Scientist: How does a small binder grip a surface that combines a strand's exposed backbone, which wants hydrogen bonds, with a helix bearing greasy methionine and leucine side chains? That is the problem at this site on a bacterial Protein NO VEIN C-terminal domain-containing protein.

The target sequence is: MTYSYSMEDAVQVAKQAACDIEAWLWGKPETINVTNVEHDPDYQRTDVDLVWTTRTGDILIEVKGDRWNKTRNFFFETHSNLEKGNPGCFMYTEAQFIFYYFVNTCQLYQLPMPKTREWFLITMRRFQERSTITPVGNSYYTTVGRLVPVTTVMLEVPGVKMEQL

The starting minibinder is: KFSLWNDDENSPEDRRIFLLFVLYLLVQELEQNIKSLAEYIAYEAPGASTEEVVARIDSFLDNVAGIFDRMEIVKKRLQ

The predicted pose of the binder on its target:
């Protein structure tokens, strides 16, 4: 089944996730600084959204917001735009962590990179594929990914953390 | 607010708490699968072909088998 997804809704979920995660990081005692680099030209094409500065150094973070928590699945994108053959950001990010955040339950999963990507590339055939169509003006693009149970990732990928915000 | 993590260097206590949370999520996953099938039977199945209904049952059984497999993993790791 193909799911339909508005661009406006995607932007709102992403903004909420970034806002909640930034606030949470600023509340941690080890935090020196949190910088949102989503629109920073120095970080263009890295797929890094946040730089979290601690006493031990900078931690590069990609933020993924998700409003769908019914099935307890991550949606790991293999193609961000199928028509153009663009790989999903999960495949290319230079981030050290993906912060996967379920906005409706305020549950944050910290997925270590590249370990999570390496695991996914080996295992992805096990999981159901899903396509999402997003209208853009008079056209559309198709995102393709896999529905991966949260519990499978928690049990099989070392270093995964869950935070209840 | 709380945090849980899967780390080989976790204390036995932190590993246990992490695994109990995974178990909690598995129970929720099972509940959602049961609810979803019940809704399908009530509202979609009467208008569906037998082949479609059988495929839906098979999908449910596959999902539940996966949930039980993961529960067994949790059970073994708790020991």
């Amino acid at each position: 089944m193909t799911y339909s997804y508005s661009m406006e809704d995607a932007v709102q979920v992403a903004k909420q996730a970034a806002c909640d995660i930034e606030a949470w990081l600023w509340g941690k005692p080890e935090t020196i600084n949190v910088t949102n680099v989503e629109h920073d030209p120095d970080y263009q094409r890295t797929d890094v959204d946040l730089v979290w500065t601690t006493r031990t150094g900078d931690i590069l973070i990609e933020v993924k917001g998700d409003r769908w928590n019914k099935t307890r699945n991550f949606f790991f994108e293999t193609h961000s735009n199928l028509e153009k053959g663009n790989p999903g950001c999960f495949m290319y990010t230079e981030a050290q962590f993906i912060f996967y955040y379920f906005v409706n339950t305020c549950q944050l999963y910290q997925l270590p990179m590249p370990k999570t990507r390496e695991w996914f590339l080996i295992t992805m055939r096990r999981f159901q594929e899903r396509s999402t169509i997003t209208p853009v003006g008079n056209s559309y693009y198709t995102t393709v990914g896999r529905l991966v149970p949260v519990t499978t990732v928690m049990l099989e990928v070392p270093g995964v953390k869950m935070e209840q915000l | 607010k709380f945090s849980l993590w899967n780390d080989d260097e976790n204390s036995p206590e932190d590993r246990r708490i992490f695994l109990l949370f995974v178990l909690y999520l598995l129970v929720q996953e099972l509940e959602q699968n049961i609810k979803s099938l019940a809704e399908y039977i009530a509202y979609e199945a009467p208008g569906a072909s037998t082949e479609e209904v059988v495929a839906r049952i098979d999908s449910f059984l596959d999902n539940v088998a996966g949930i039980f497999d993961r529960m067994e993993i949790v059970k073994k790791r708790l020991q």

Colleague: All structures and binding effects here are computed with a model, not measured. The binder's opening strand pairs with the target from G159 to Q164, while its two helices gather around target T151, M154 and L155. Each variant is compared with the baseline, the best design up to that point.

Scientist: What does Q32->E do in the binder's first helix?

Colleague: It performs about the same in silico. Q32 rests against target K70, whereas glutamate only grazes it. Opposite charges might be expected to attract, but no steady salt bridge appears. The baseline keeps Q32.

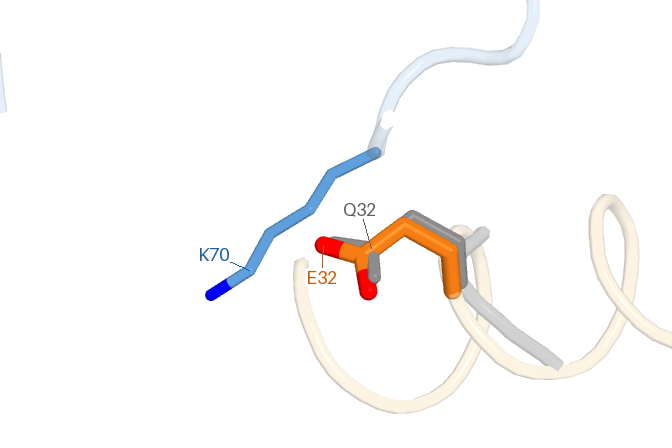
Q32->E beside target K70, with the old side chain in gray, the new one in orange and the target in blue. These views use one predicted model apiece and draw its polar contacts as dashes; some don't hold up in repeat predictions, and the text doesn't count them.

Scientist: And L4->A, in the strand?

Colleague: That also ties in silico, so L4 stays. Alanine keeps the backbone hydrogen bond to target M162, which probably explains the tolerance. Binder F2 and S3 lose their packing against target Q164 and E163, at no evident cost.

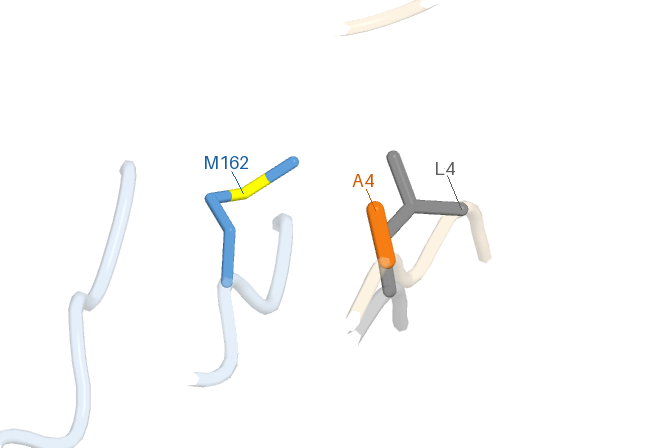
L4->A with target M162.

Scientist: How about F2->I together with L26->D?

Colleague: The pair underperforms badly in silico and is dropped. In the baseline, F2 lies against target M162 and Q164 and bonds to the Q164 backbone, while L26 in the first helix touches target T151. The variant cannot be placed reliably, so its contacts are unknown. Burying aspartate where leucine sits could be costly, but either mutation may be responsible.

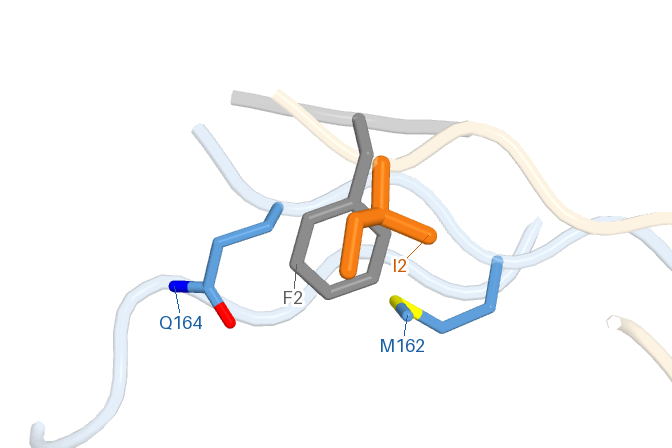
F2->I with target M162 and Q164.

Scientist: What happens with F18->Y in the first helix?

Colleague: It outperforms the baseline in silico and is carried forward. Phenylalanine packs against target M154. Tyrosine preserves that contact and adds a hydrogen bond to the M154 backbone, so the likely benefit is a hydroxyl finding a partner while the ring keeps its job. Binder S3 also switches from packing against target E163 to hydrogen bonding with it.

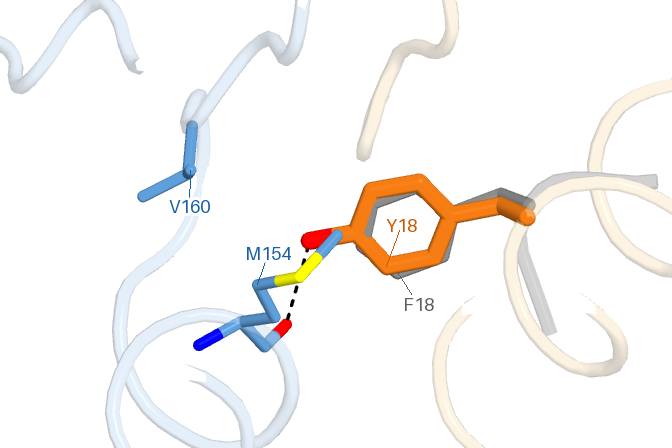
F18->Y with target M154 and V160.

Scientist: Does K76->E in the second helix matter?

Colleague: It makes no real difference in silico. Neither side chain has a lasting contact with the target, which probably explains why reversing the charge is tolerated. K76 remains.

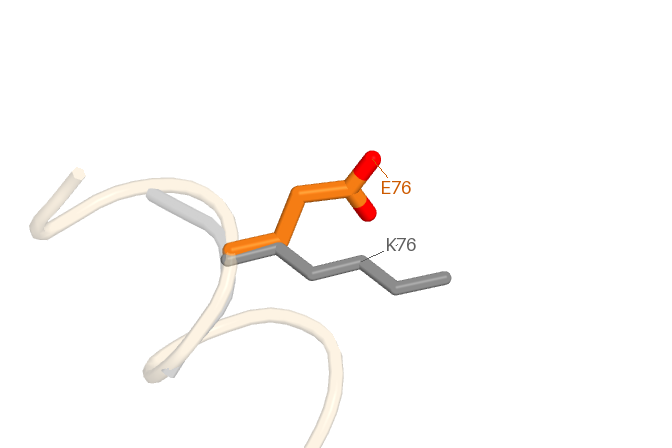
K76->E, with no target residue near enough to draw.

Scientist: What about F2->E with R77->E?

Colleague: This variant underperforms in silico and is set aside. E2 gives up phenylalanine's contacts with target M162 and Q164. In the second helix, R77 packs against target L155 and donates a hydrogen bond to its backbone, but E77 hardly reaches that residue. The binder shifts, losing its S3 and L4 bonds to target E163 and M162, while K1 leaves target L165 for T56 and W5 meets target F97. Glutamate offers neither a greasy ring nor a donor, so both mutations are plausible culprits.

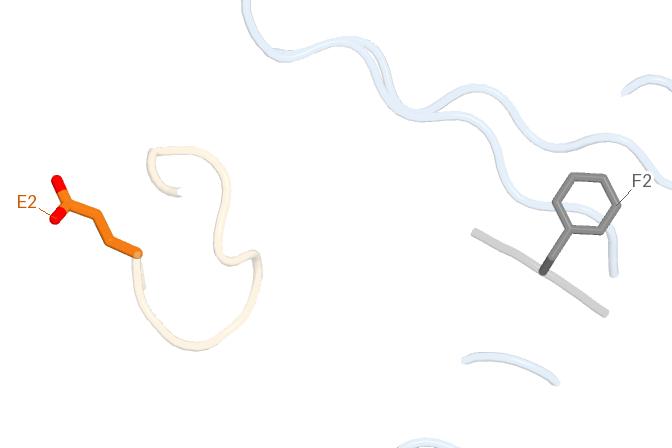
F2->E, with the old binder laid onto the new pose and no target residue near enough to draw.

Scientist: And L25->F, in the first helix?

Colleague: In silico it underperforms, so leucine stays. L25 sits against target R72 and T151. Phenylalanine instead reaches target M154 and M162, and binder F21 loses contact with both. The larger ring seems to displace a neighbor that already covers those methionines.

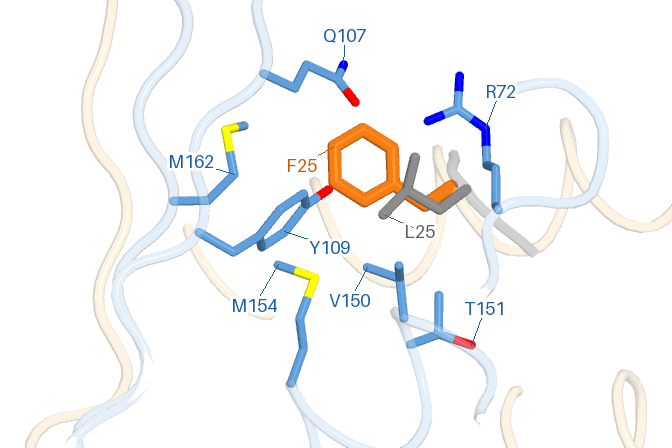
L25->F among target residues including R72, T151, M154 and M162.

Scientist: How does L4->N fare alongside R77->Y?

Colleague: The combination underperforms in silico and is not kept. L4 packs against target M162 and bonds to its backbone, whereas N4 lies by target P158 and G159. Binder F2 loses its hold on target Q164, and K1 moves from target L165 to E163, suggesting that the strand has slipped. Y77 still touches target L155 but lacks arginine's hydrogen bond. The two effects cannot be separated here.

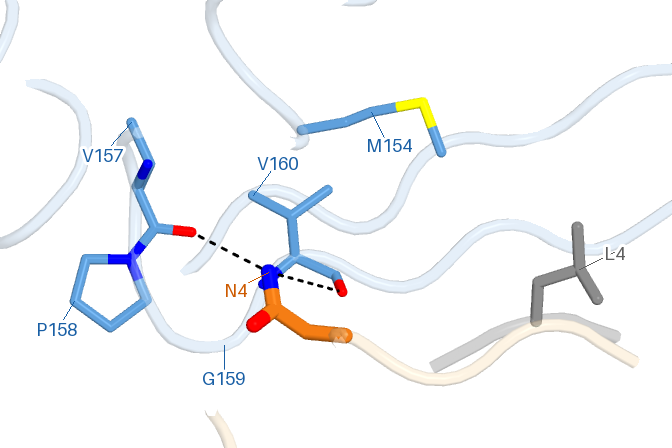
L4->N, with the old binder laid onto the new pose, near target M154 and V157 through V160.

Scientist: What does V22->R do in the first helix?

Colleague: It underperforms by a wide margin in silico. V22 nestles among target T151, M154 and L155, and with arginine there, no trustworthy binding arrangement emerges. A long, charged side chain probably cannot fit this snug, largely nonpolar spot. The baseline retains valine.

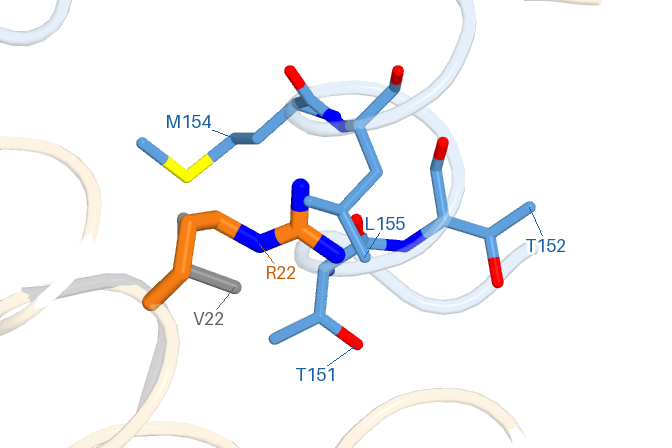
V22->R, with the variant laid onto the earlier design's pose, beside target T151, T152, M154 and L155.

Scientist: What about F2->L with V74->A?

Colleague: The result is level in silico, and neither is adopted. L2 keeps the packing against target M162 and the backbone bond to Q164, though it no longer packs against Q164. In the second helix, V74 contacts target L155, which alanine only brushes. Both lost contacts appear dispensable, unless opposing effects cancel.

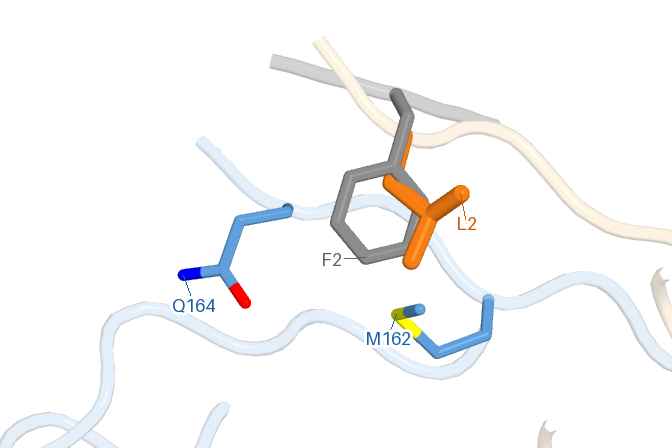
F2->L with target M162 and Q164.

Scientist: And R70->K with V74->A, both in the second helix?

Colleague: This variant matches the baseline in silico without replacing it. R70 lies against target P149, T152 and L155 and hydrogen bonds to T151. Lysine loses P149 but packs against T151, T152 and L155 and bonds to both threonines, so another long donor seems able to serve. A74 again has little contact with target L155, and binder I73 loses its contact there too.

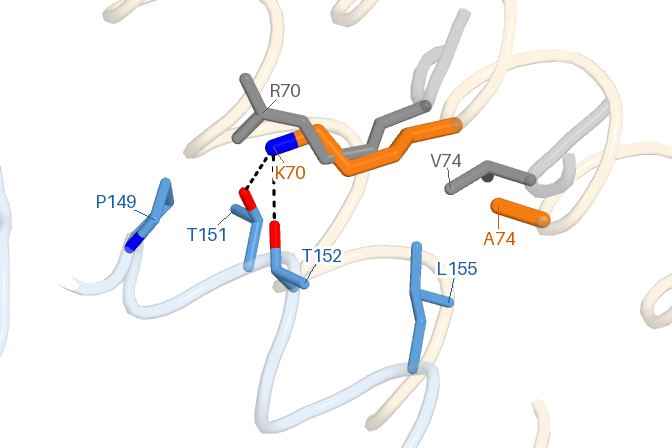
R70->K and V74->A with target P149, T151, T152 and L155.

Scientist: How does S3->V in the strand do with R77->Y?

Colleague: Together they underperform in silico, leaving the baseline unchanged. Valine has no hydroxyl to continue serine's bond to target E163, and it only skims M162. Binder F2 loses its backbone bond to target Q164, and K1 leaves target L165. Y77 again packs against target L155 without the hydrogen bond. Both variants containing it fall behind, but each carries a strand mutation too, so the blame stays unresolved.

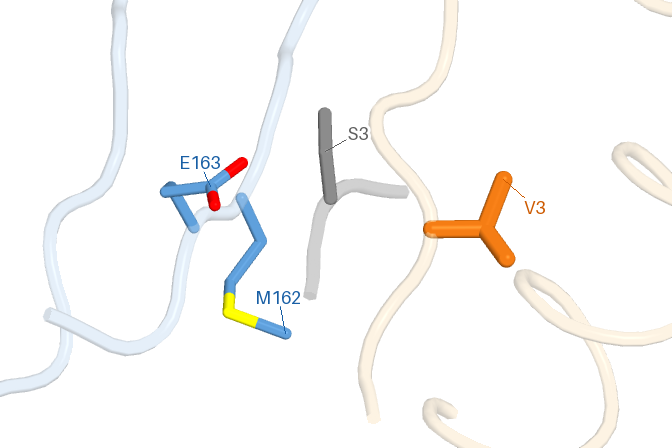
S3->V with target M162 and E163.

Scientist: What comes of F2->L with D7->S?

Colleague: This pair outperforms in silico and becomes the baseline. As before, L2 keeps phenylalanine's packing against target M162 and its backbone bond to Q164, while shedding the Q164 packing. Position 7, in the loop after the strand, has no stable target contact as aspartate or serine, although binder W5 gains one with target G159. The earlier tie involving F2->L hints that D7->S helps, but neither appears alone, and the contacts do not clearly explain the gain.

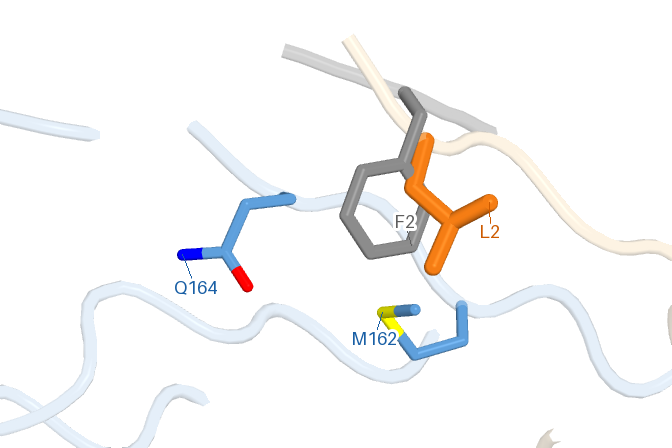
F2->L with target M162 and Q164.

Scientist: And Y43->E in the first helix?

Colleague: Performance in silico is essentially unchanged, and Y43 stays. Neither residue steadily engages the target, so even this large chemical change seems to matter little.

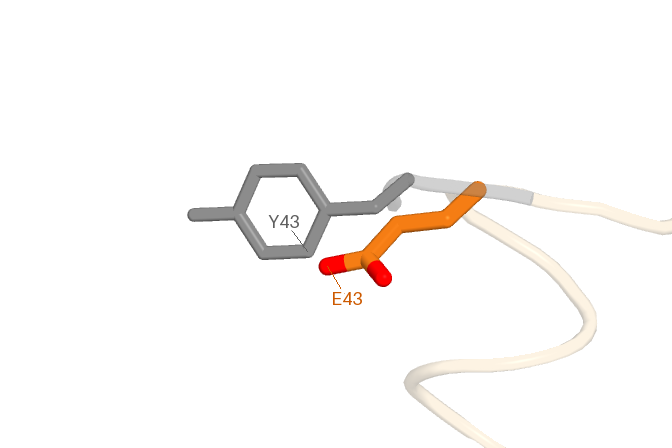
Y43->E, with no target residue near enough to draw.

Scientist: What does E29->K do in that same helix?

Colleague: It severely underperforms in silico and is rejected. E29 makes only glancing contact with target T71, R72, P149 and T151, yet the lysine variant has no dependable pose. Such light contacts do not explain the loss. One possibility is electrostatic, since lysine would bring a positive charge near target R72 and K70.

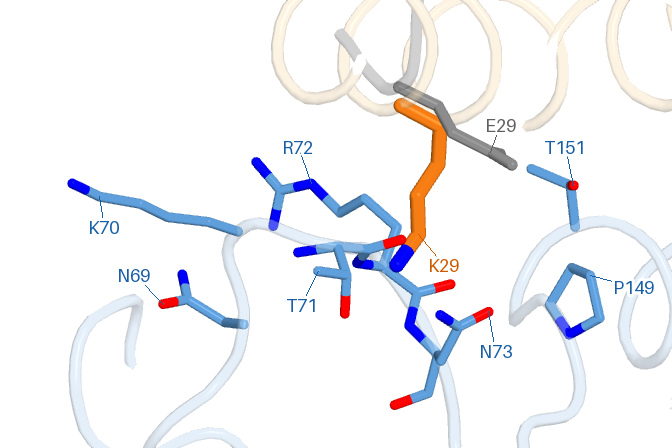
E29->K, with the variant laid onto the earlier design's pose, near target residues including K70, T71, R72, P149 and T151.

Scientist: Which design comes out best overall?

Colleague: The one carrying F2->L, D7->S and F18->Y. It outperforms the start in silico, with a confidently predicted interface.

Its sequence is: KLSLWNSDENSPEDRRIYLLFVLYLLVQELEQNIKSLAEYIAYEAPGASTEEVVARIDSFLDNVAGIFDRMEIVKKRLQ

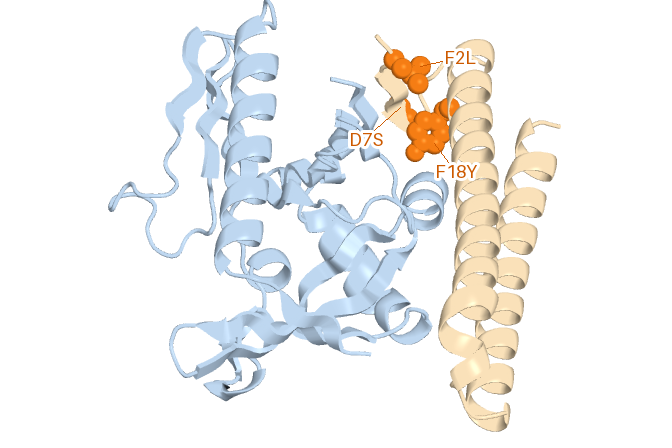
The whole final complex, with the target in pale blue, the binder in pale orange and side chains that differ from the start as orange spheres.

Scientist: So what does this target want from a binder?

Colleague: The predictions favor intact strand pairing, with binder positions 2, 4 and 6 bonded to the backbone of target Q164, M162, G159 and V160. Position 2 accepts leucine or phenylalanine, and position 4 leucine or alanine. S3 offers a hydroxyl to target E163, and W5 lies against target G159 and K161.

Around target T151, M154 and L155, they favor fitted nonpolar packing from binder F21, V22, L25 and L26, with tyrosine at 18 supplying both a ring and a hydrogen bond. Arginine or lysine suits position 70, and R77 is worth keeping as a donor to the target L155 backbone, though its contribution is never isolated. Binder positions 32, 43, 74 and 76 tolerate the substitutions tried.

The predictions argue against arginine at 22, phenylalanine at 25 and lysine at 29. Less certainly, because the evidence comes from paired mutations, they also disfavor acidic residues at 2, 26 and 77, and changes that loosen the strand from its partner.